# Designing a minibinder against a Bifidobacterium FeoA family protein

Target, a FeoA family protein from Bifidobacterium: MTLRDCPRGVRVVVDDVDLDDRHRFRLREIGLARGVELRVIQRGVFGGRVIAFGDERIALDGGTARAVHVRLARDEAKRNDENGDRNEC

Starting binder, 69 residues: MKKFYLVYGEPEDGVQRFRLYDADKPEEELPRFYIVFNDSDSEKELFELLRLLLKDAGVDPKDVEIKKQ

In silico complex, binder last:
């Protein structure tokens, strides 16, 4: 799935940036590259997206959002680390 | 009268950085920074992205004047 398809608030990891080398380099310079964990925090009517990662917020145009491929983060193990729960098993 | 200025400079490799100032005291308030990567030539798309960033920051876009440095 791409950032265009990504629901708001879901933690995802960048899997690939399907753009030419120039655009990919520009995105990498601002911190958006394969392996980065992020969330979509806003969805625009033209397909643009505002994403959050770390303390950063970045807005992307719709064309770029379609080119950034993501997968679900290892969310359950990290987000729902219920150590206190699975303990007694 | 506007409450905030959103100031930007020349694009750097397709990336634009925006600084948000309080219009009444721009010199005394540290700006907030936003990053926009917009590879489209659509002014409407750019303004929507800025609107979304401001909404996330809790700033009403109607209170903001966008200015070029």
């Amino acid at each position: 799935m791409t950032l265009r398809d990504c629901p708001r608030g879901v933690r995802v990891v960048v899997d690939d940036v399907d753009l030419d080398d120039r655009h990919r380099f520009r995105l990498r310079e601002i911190g958006l590259a394969r392996g980065v964990e992020l969330r979509v925090i806003q969805r625009g009517v033209f397909g643009g997206r505002v994403i959050a990662f770390g303390d950063e917020r970045i807005a992307l145009d719709g064309g770029t959002a379609r080119a950034v491929h993501v997968r679900l983060a290892r969310d359950e193990a990290k987000r729902n680390d219920e150590n206190g729960d699975r303990n007694e098993c | 009268m506007k409450k905030f200025y959103l100031v930007y400079g020349e694009p750097e490799d397709g990336v634009q950085r925006f600084r948000l100032y309080d219009a009444d005291k721009p010199e005394e308030e540290l700006p907030r920074f936003y990053i926009v990567f917009n590879d489209s030539d659509s002014e409407k798309e750019l303004f929507e992205l800025l609107r979304l960033l401001l909404k996330d920051a809790g700033v009403d876009p109607k209170d903001v004047e966008i200015k070029k440095q």

The target site combines a helix carrying H23, R26, L27 and I30, a strand running from E56 to L60 with D61 just beyond it, and a patch around I41, Q42, V45, F46 and V50. The binder pairs its third strand with that target strand and lays its helix across the patch.

All structures and effects on binding described here are computed predictions, not measurements. Each candidate is made from the best design so far and compared with it.

## 1. D13N + L49A + L52V

D13N + L49A + L52V is predicted to be very harmful and is dropped. In the starting binder, loop residue D13 rests against target R26, while the helix sets L49 on target G48, A59 and L60, and L52 on target Q42 and V50. The candidate has no reliable modelled pose. Shrinking both leucines plausibly hollows out the interface, though no edit is tested alone.

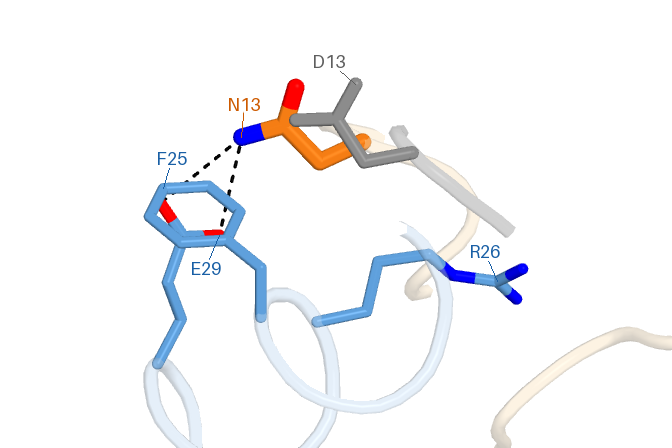
Binder edit D13N near target F25, R26 and E29, with the old side chain gray, the new one orange and target residues blue. In every panel, a dashed line is a polar contact in that particular model; some don't hold up in repeat predictions, and the text doesn't count them.

## 2. S40I + L49A

S40I + L49A gives a large predicted loss. Binder loop residue S40 only grazes target D61, whereas L49 sits against the target strand. The edited binder cannot be placed with confidence. Both candidates containing L49A fare badly, which suggests that alanine is too small here.

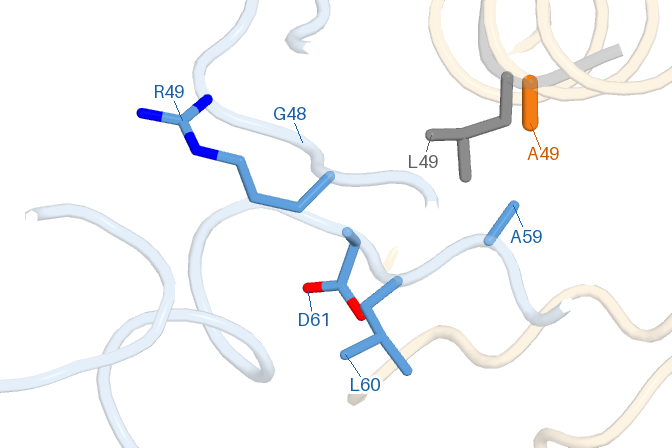
Binder edit L49A beside target G48, A59 and L60.

## 3. D13G + S40N + E48T

The prediction for D13G + S40N + E48T is a heavy loss. Binder E48, on the helix, lies along target G44, V45 and F46 and hydrogen-bonds to the V45 backbone. Threonine may not reach that far, and glycine removes the side chain that met target R26. Without a dependable pose, both explanations remain guesses.

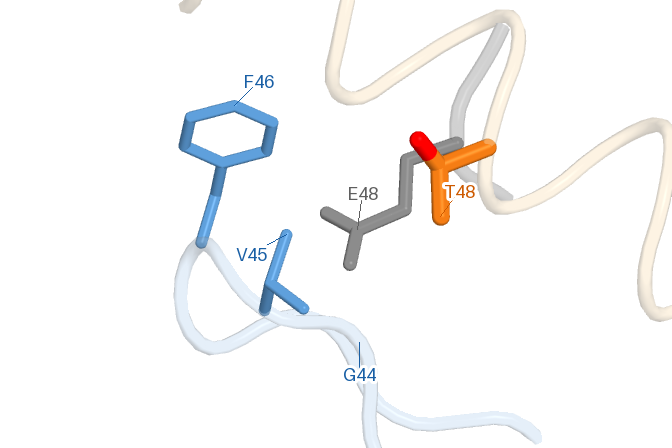
Binder edit E48T beside target G44, V45 and F46.

## 4. L49I + L53N

L49I + L53N is predicted to be strongly harmful. Both leucines lie on the binder helix's contact face, with L53 covering target V50 and A59. No trustworthy pose emerges. Isoleucine branches closer to the backbone and asparagine is polar, so either could spoil this nonpolar fit.

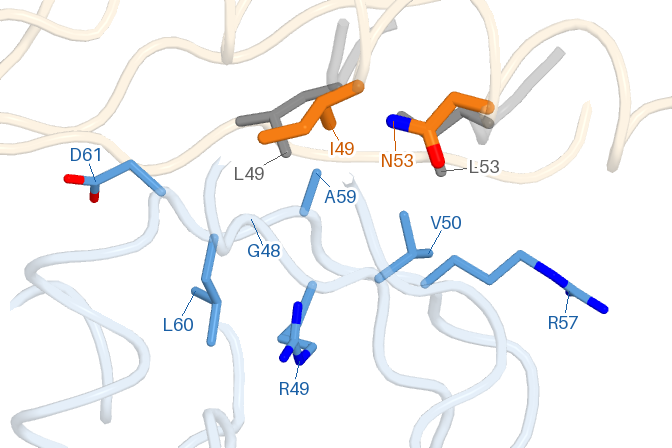
Binder edits L49I + L53N near target G48, V50, R57 and A59.

## 5. E45R + D56Y

A large predicted loss follows from E45R + D56Y, so the start remains the best design so far. On the binder helix, E45 contacts target F46 and D61 and hydrogen-bonds to the G62 backbone, while D56 forms a salt bridge with target R57. Arginine might seem a better neighbor for acidic D61, but the edits remove both interacting carboxylates. That may be why the pose becomes uncertain.

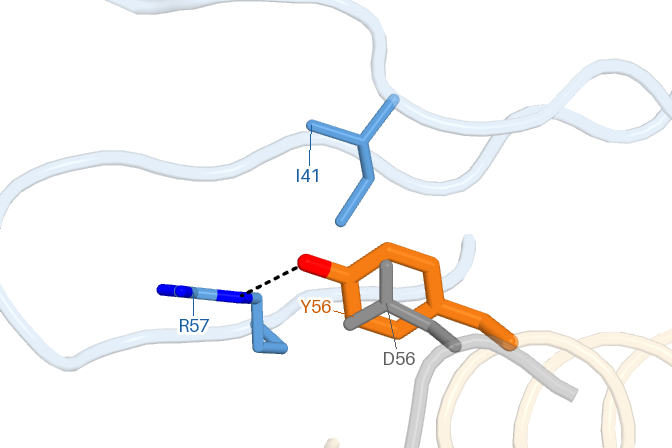
Binder edit D56Y beside target I41 and R57.

## 6. P31A + F33M + F37H

P31A + F33M + F37H is predicted to be helpful, and all three edits are carried forward. In the binder's third strand, position 31 makes no lasting contact before or after, and M33 just brushes target R57. In the following loop, F37 lay against target H23, L27, L60 and T64 and made backbone hydrogen bonds with A59 and D61. H37 simply leans on target D61.

Meanwhile, binder Y34 gains contact with target I30, and binder V36 meets target T64 and pairs with the D61 backbone. The strand appears to slide by two residues, possibly helped by losing a proline, but no single edit can be credited.

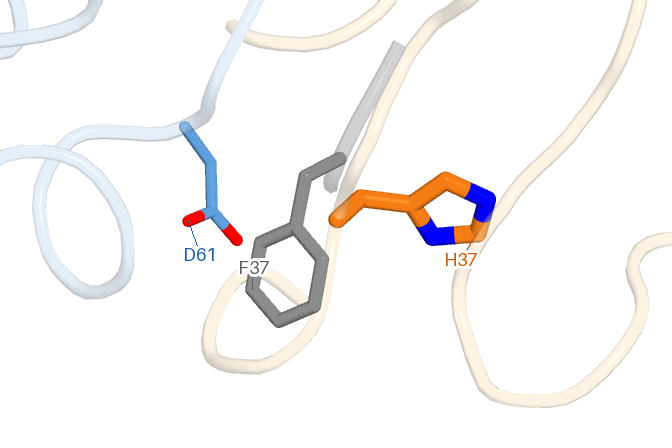
Binder edit F37H beside target D61, with the old binder laid onto the new pose.

## 7. H37Y + L52N

H37Y + L52N brings a steep predicted loss. Binder Y37 still touches target D61, and N52 still meets target Q42 and V50. Elsewhere, binder N38 loses its hydrogen bond to target T64, and binder E45 comes close to the like charge of target D61. Placing a polar amide against valine may also be costly: a contact can survive while its chemistry worsens.

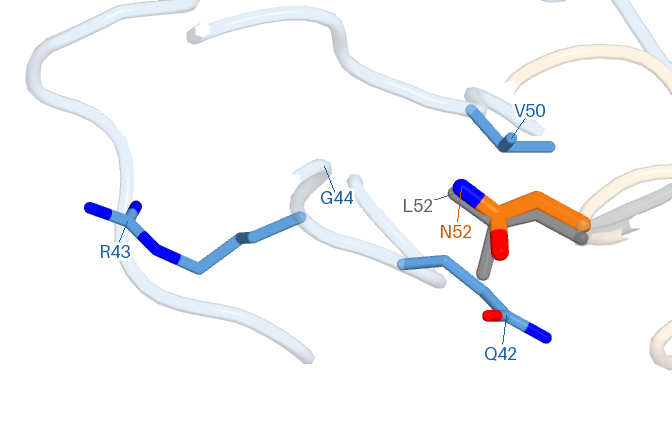
Binder edit L52N near target Q42 and V50.

## 8. E12H + N38H

E12H + N38H is predicted to be harmless but no improvement, and is not kept. Binder loop residue 12 trades a salt bridge with target R26 for a glancing touch. Binder N38 hydrogen-bonded to target D61 and T64, whereas H38 rests against target L19 and T64. The new packing may offset the lost polar interactions.

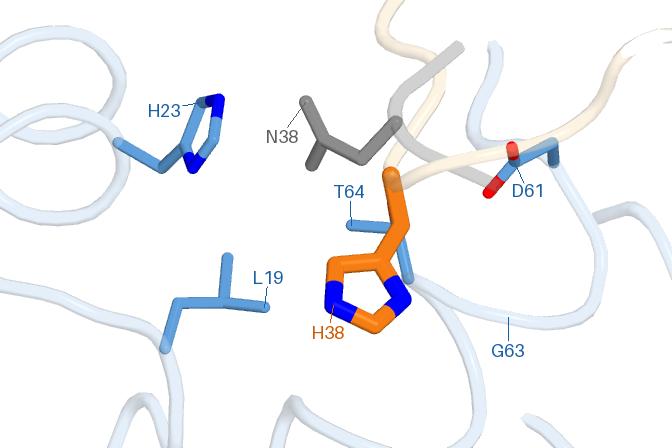
Binder edit N38H among target L19, H23, D61 and T64.

## 9. D13Y + D39Q + E45R

For D13Y + D39Q + E45R, the predicted loss is large. Binder Y13 stays against target R22 and R26 and gains a backbone hydrogen bond to H23, but gives up the salt bridge with R22. Binder positions 38 and 39 lose their backbone bonds to target D61, and R45 retains only target F46. The hydrogen bonding around target D61 and G62 seems to unravel, probably outweighing any relief of charge repulsion.

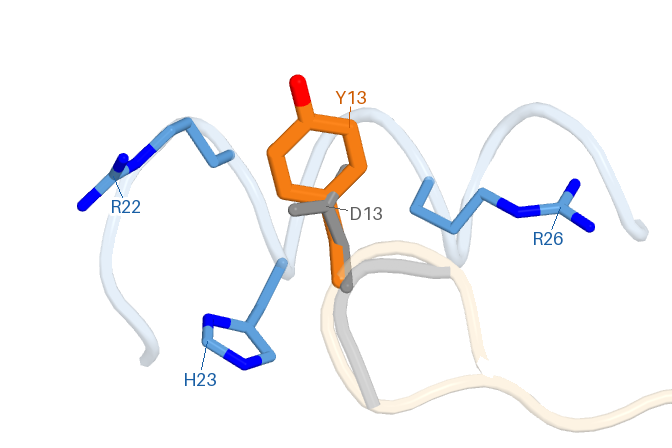
Binder edit D13Y beside target R22, H23 and R26.

## 10. N38L + D41A

N38L + D41A yields a predicted gain and becomes the best design so far. Both positions lie in the loop before the binder helix. L38 keeps the backbone bond to target D61 and meets G63, although the hydrogen bond to T64 goes. A41 settles against target D61, where D41 had no stable contact. Binder V36 also gains target I58.

Removing a negative charge near D61 is a reasonable explanation, but the two edits are not separated.

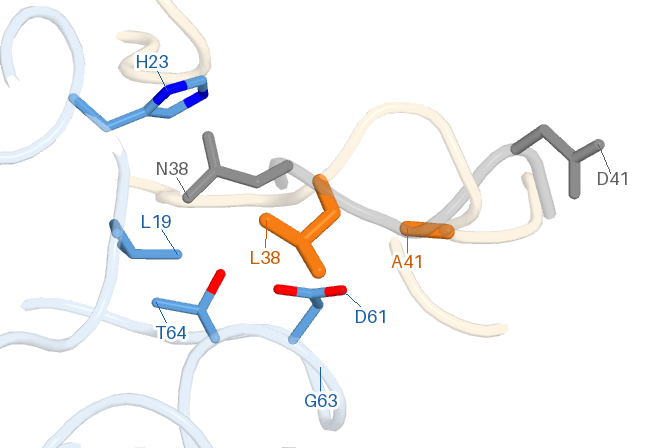
Binder edits N38L + D41A near target H23, D61, G63 and T64.

## 11. H37N + E45V

H37N + E45V is predicted to be harmful. Binder N37 scarcely reaches target D61. Binder V45 keeps target F46 but loses D61 and the bond to the G62 backbone, which a hydrocarbon side chain cannot make. A new backbone pairing between binder R32 and target R57 apparently fails to compensate.

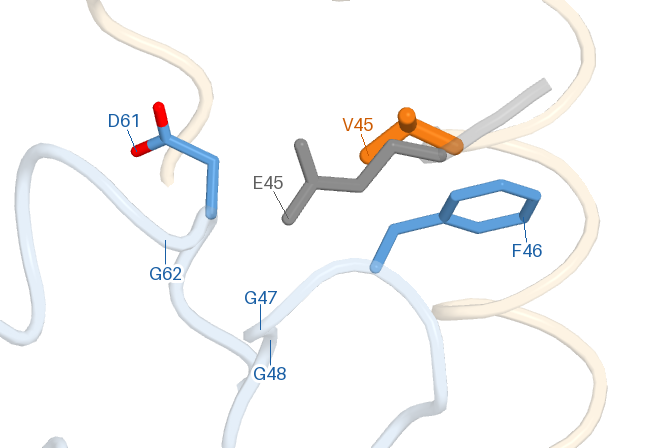
Binder edit E45V near target F46, D61 and G62.

## 12. V15I + K44Y + L53D

A severe predicted loss accompanies V15I + K44Y + L53D. In the binder's second strand, I15 preserves the contacts with target R26 and I30. On the helix, Y44 loses target F46, and D53 leaves target A59 while forming a salt bridge with R57. The whole pose shifts. The new charge pair seems a poor exchange for the lost packing.

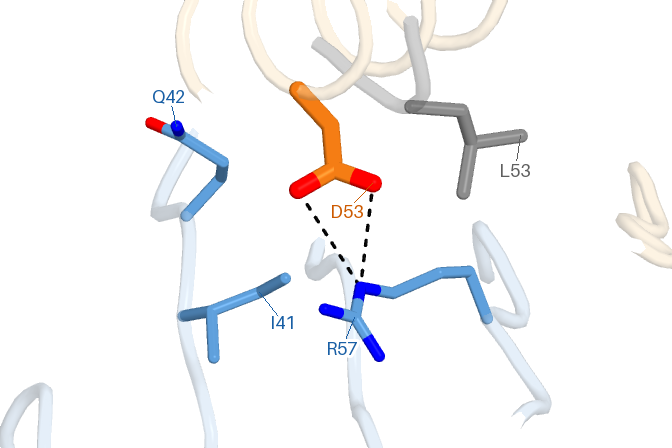
Binder edit L53D near target I41, Q42 and R57, with the old binder laid onto the new pose.

## 13. G9T + E48H

G9T + E48H is predicted to be helpful, and both edits are retained. Binder loop position 9 has no persistent target contact in either form. H48, like the glutamate before it, lies along target G44, V45 and F46 and hydrogen-bonds to the V45 backbone. These unchanged contacts do not explain the gain.

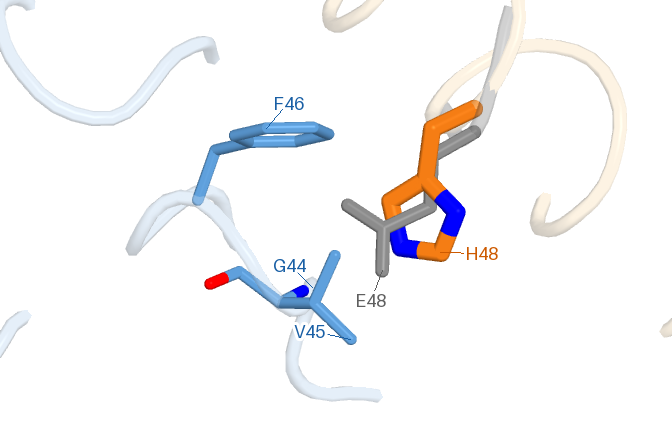
Binder edit E48H against target G44, V45 and F46.

## 14. L49F + L53R

L49F + L53R comes out as a predicted loss. The larger binder F49 keeps target A59 but leaves L60 and D61 for Q42, G44, G48, R49 and V50. Binder R53 loses target A59 and places a positive charge beside target R57. Repulsion or a poorly fitting ring could be responsible; touching more residues need not mean fitting better.

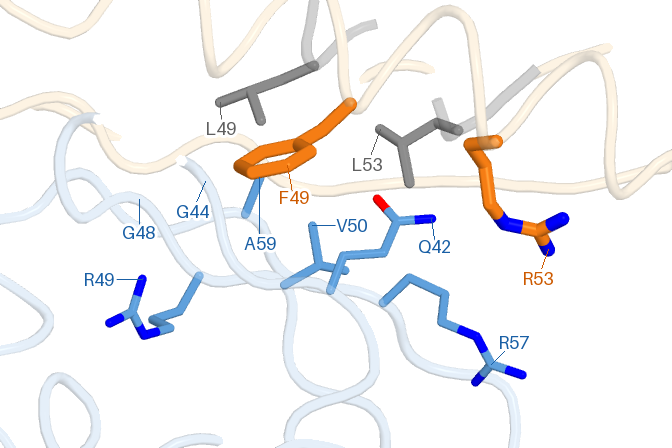
Binder edits L49F + L53R near target Q42, V50, R57 and A59, with the old binder laid onto the new pose.

## 15. M1P + K68P

M1P + K68P is predicted to be harmless, with no clear gain, and is left behind. These positions sit at the binder's two ends, and neither engages the target steadily before or after, consistent with the neutral result.

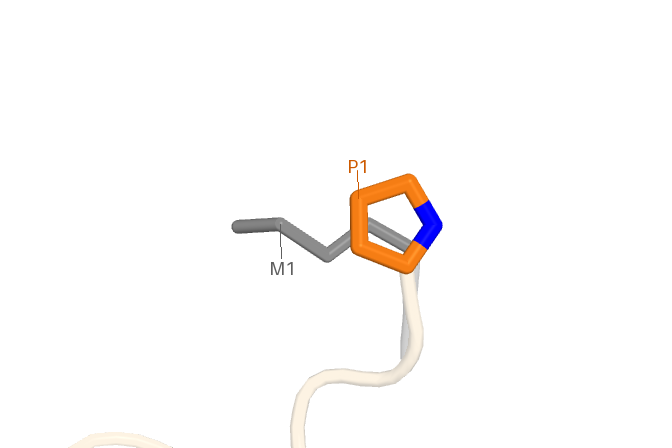
Binder edit M1P, with no target residue close enough to be drawn.

## 16. T9G + A41S + H48D

The combination T9G + A41S + H48D is predicted to be harmful. Binder position 9 remains out of contact, S41 hydrogen-bonds to target D61, and D48 keeps target V45 and F46 but loses G44. Binder D13 also loses its salt bridge with target R26. Aspartate may cover the target loop less well, although restoring a flexible glycine could matter too.

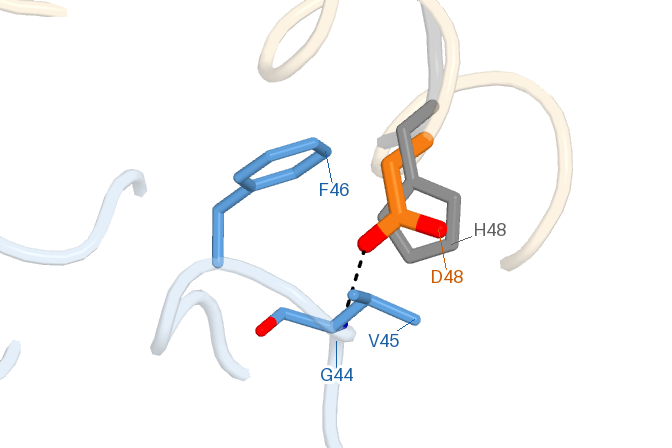
Binder edit H48D beside target G44, V45 and F46.

## 17. E45K + L52V

E45K + L52V produces a large predicted loss. Binder K45 holds only target F46, losing D61 and the G62 backbone bond, as arginine and valine did. Binder V52 still contacts target Q42 and V50 but lacks the backbone hydrogen bond to Q42. Glutamate's ability to accept a hydrogen bond and leucine's reach may both count.

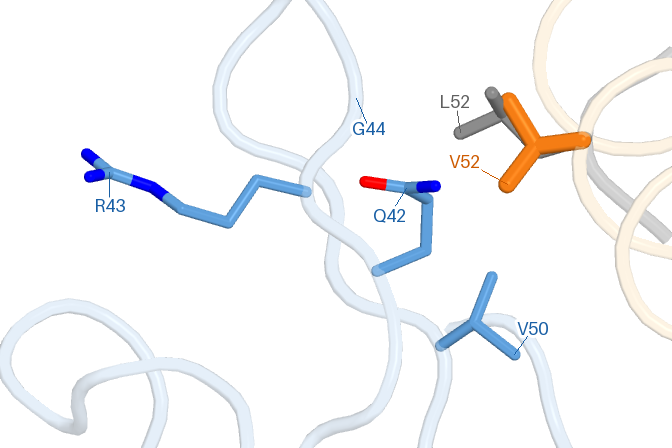
Binder edit L52V near target Q42 and V50.

## 18. H37F + E65T

H37F + E65T is predicted to be harmless, changing little, and is not adopted. Binder F37 rests on target D61 as histidine did, position 65 in the fourth strand makes no regular contact, and binder L49 loses target L60. Since phenylalanine can return at no evident cost, the gain in candidate 6 may not depend on histidine itself.

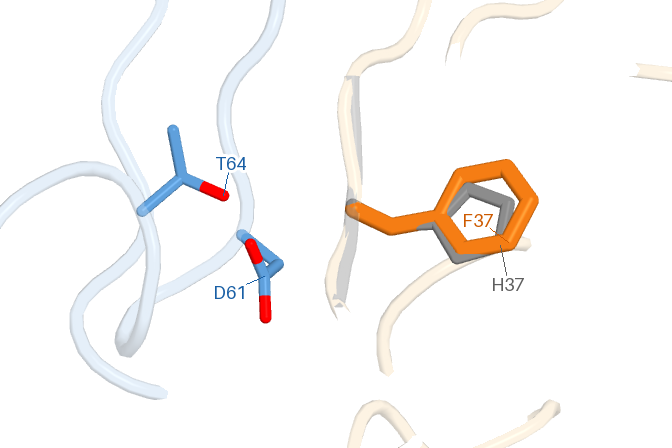
Binder edit H37F beside target D61 and T64.

## The final design and what the target favors

The best design overall is candidate 13, a large predicted gain over the start. It carries G9T + P31A + F33M + F37H + N38L + D41A + E48H, and its interface is modelled with confidence.

Final binder: MKKFYLVYTEPEDGVQRFRLYDADKPEEELARMYIVHLDSASEKELFHLLRLLLKDAGVDPKDVEIKKQ

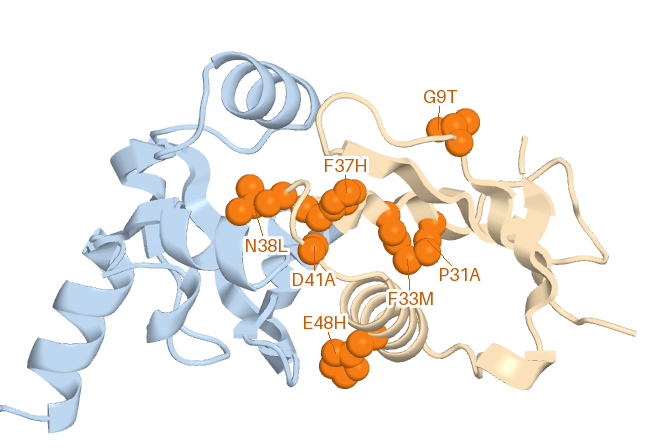
The final complex, with the target pale blue, the binder pale orange and side chains that differ from the start as orange spheres.

The predictions favor a binder strand that pairs with the backbone of target R57, A59 and D61. Binder Y34 and V36 supply those bonds, while their aromatic and aliphatic side chains cover target L27, I30, I58 and L60. In the next binder loop, position 37 accepts histidine or phenylalanine, and nonpolar L38 and A41 are favored as a pair near target D61.

On the binder helix, the predictions favor leucines at 49, 52 and 53, covering target Q42, V50, A59 and L60. Binder K44, E45 and H48 surround target F46, with the latter two hydrogen-bonding to the target backbone. At the edges, acidic side chains meet arginines: binder E12 and D13 pair with target R26, D13 also with target R22, and binder D56 with target R57.

The changes to avoid are shortening the helix leucines, making them polar or charged, and replacing binder E45 merely because it sits near another acid. Every candidate with such an edit is a predicted loss, though each carries other edits too, so these preferences are inferred from the recurring pattern.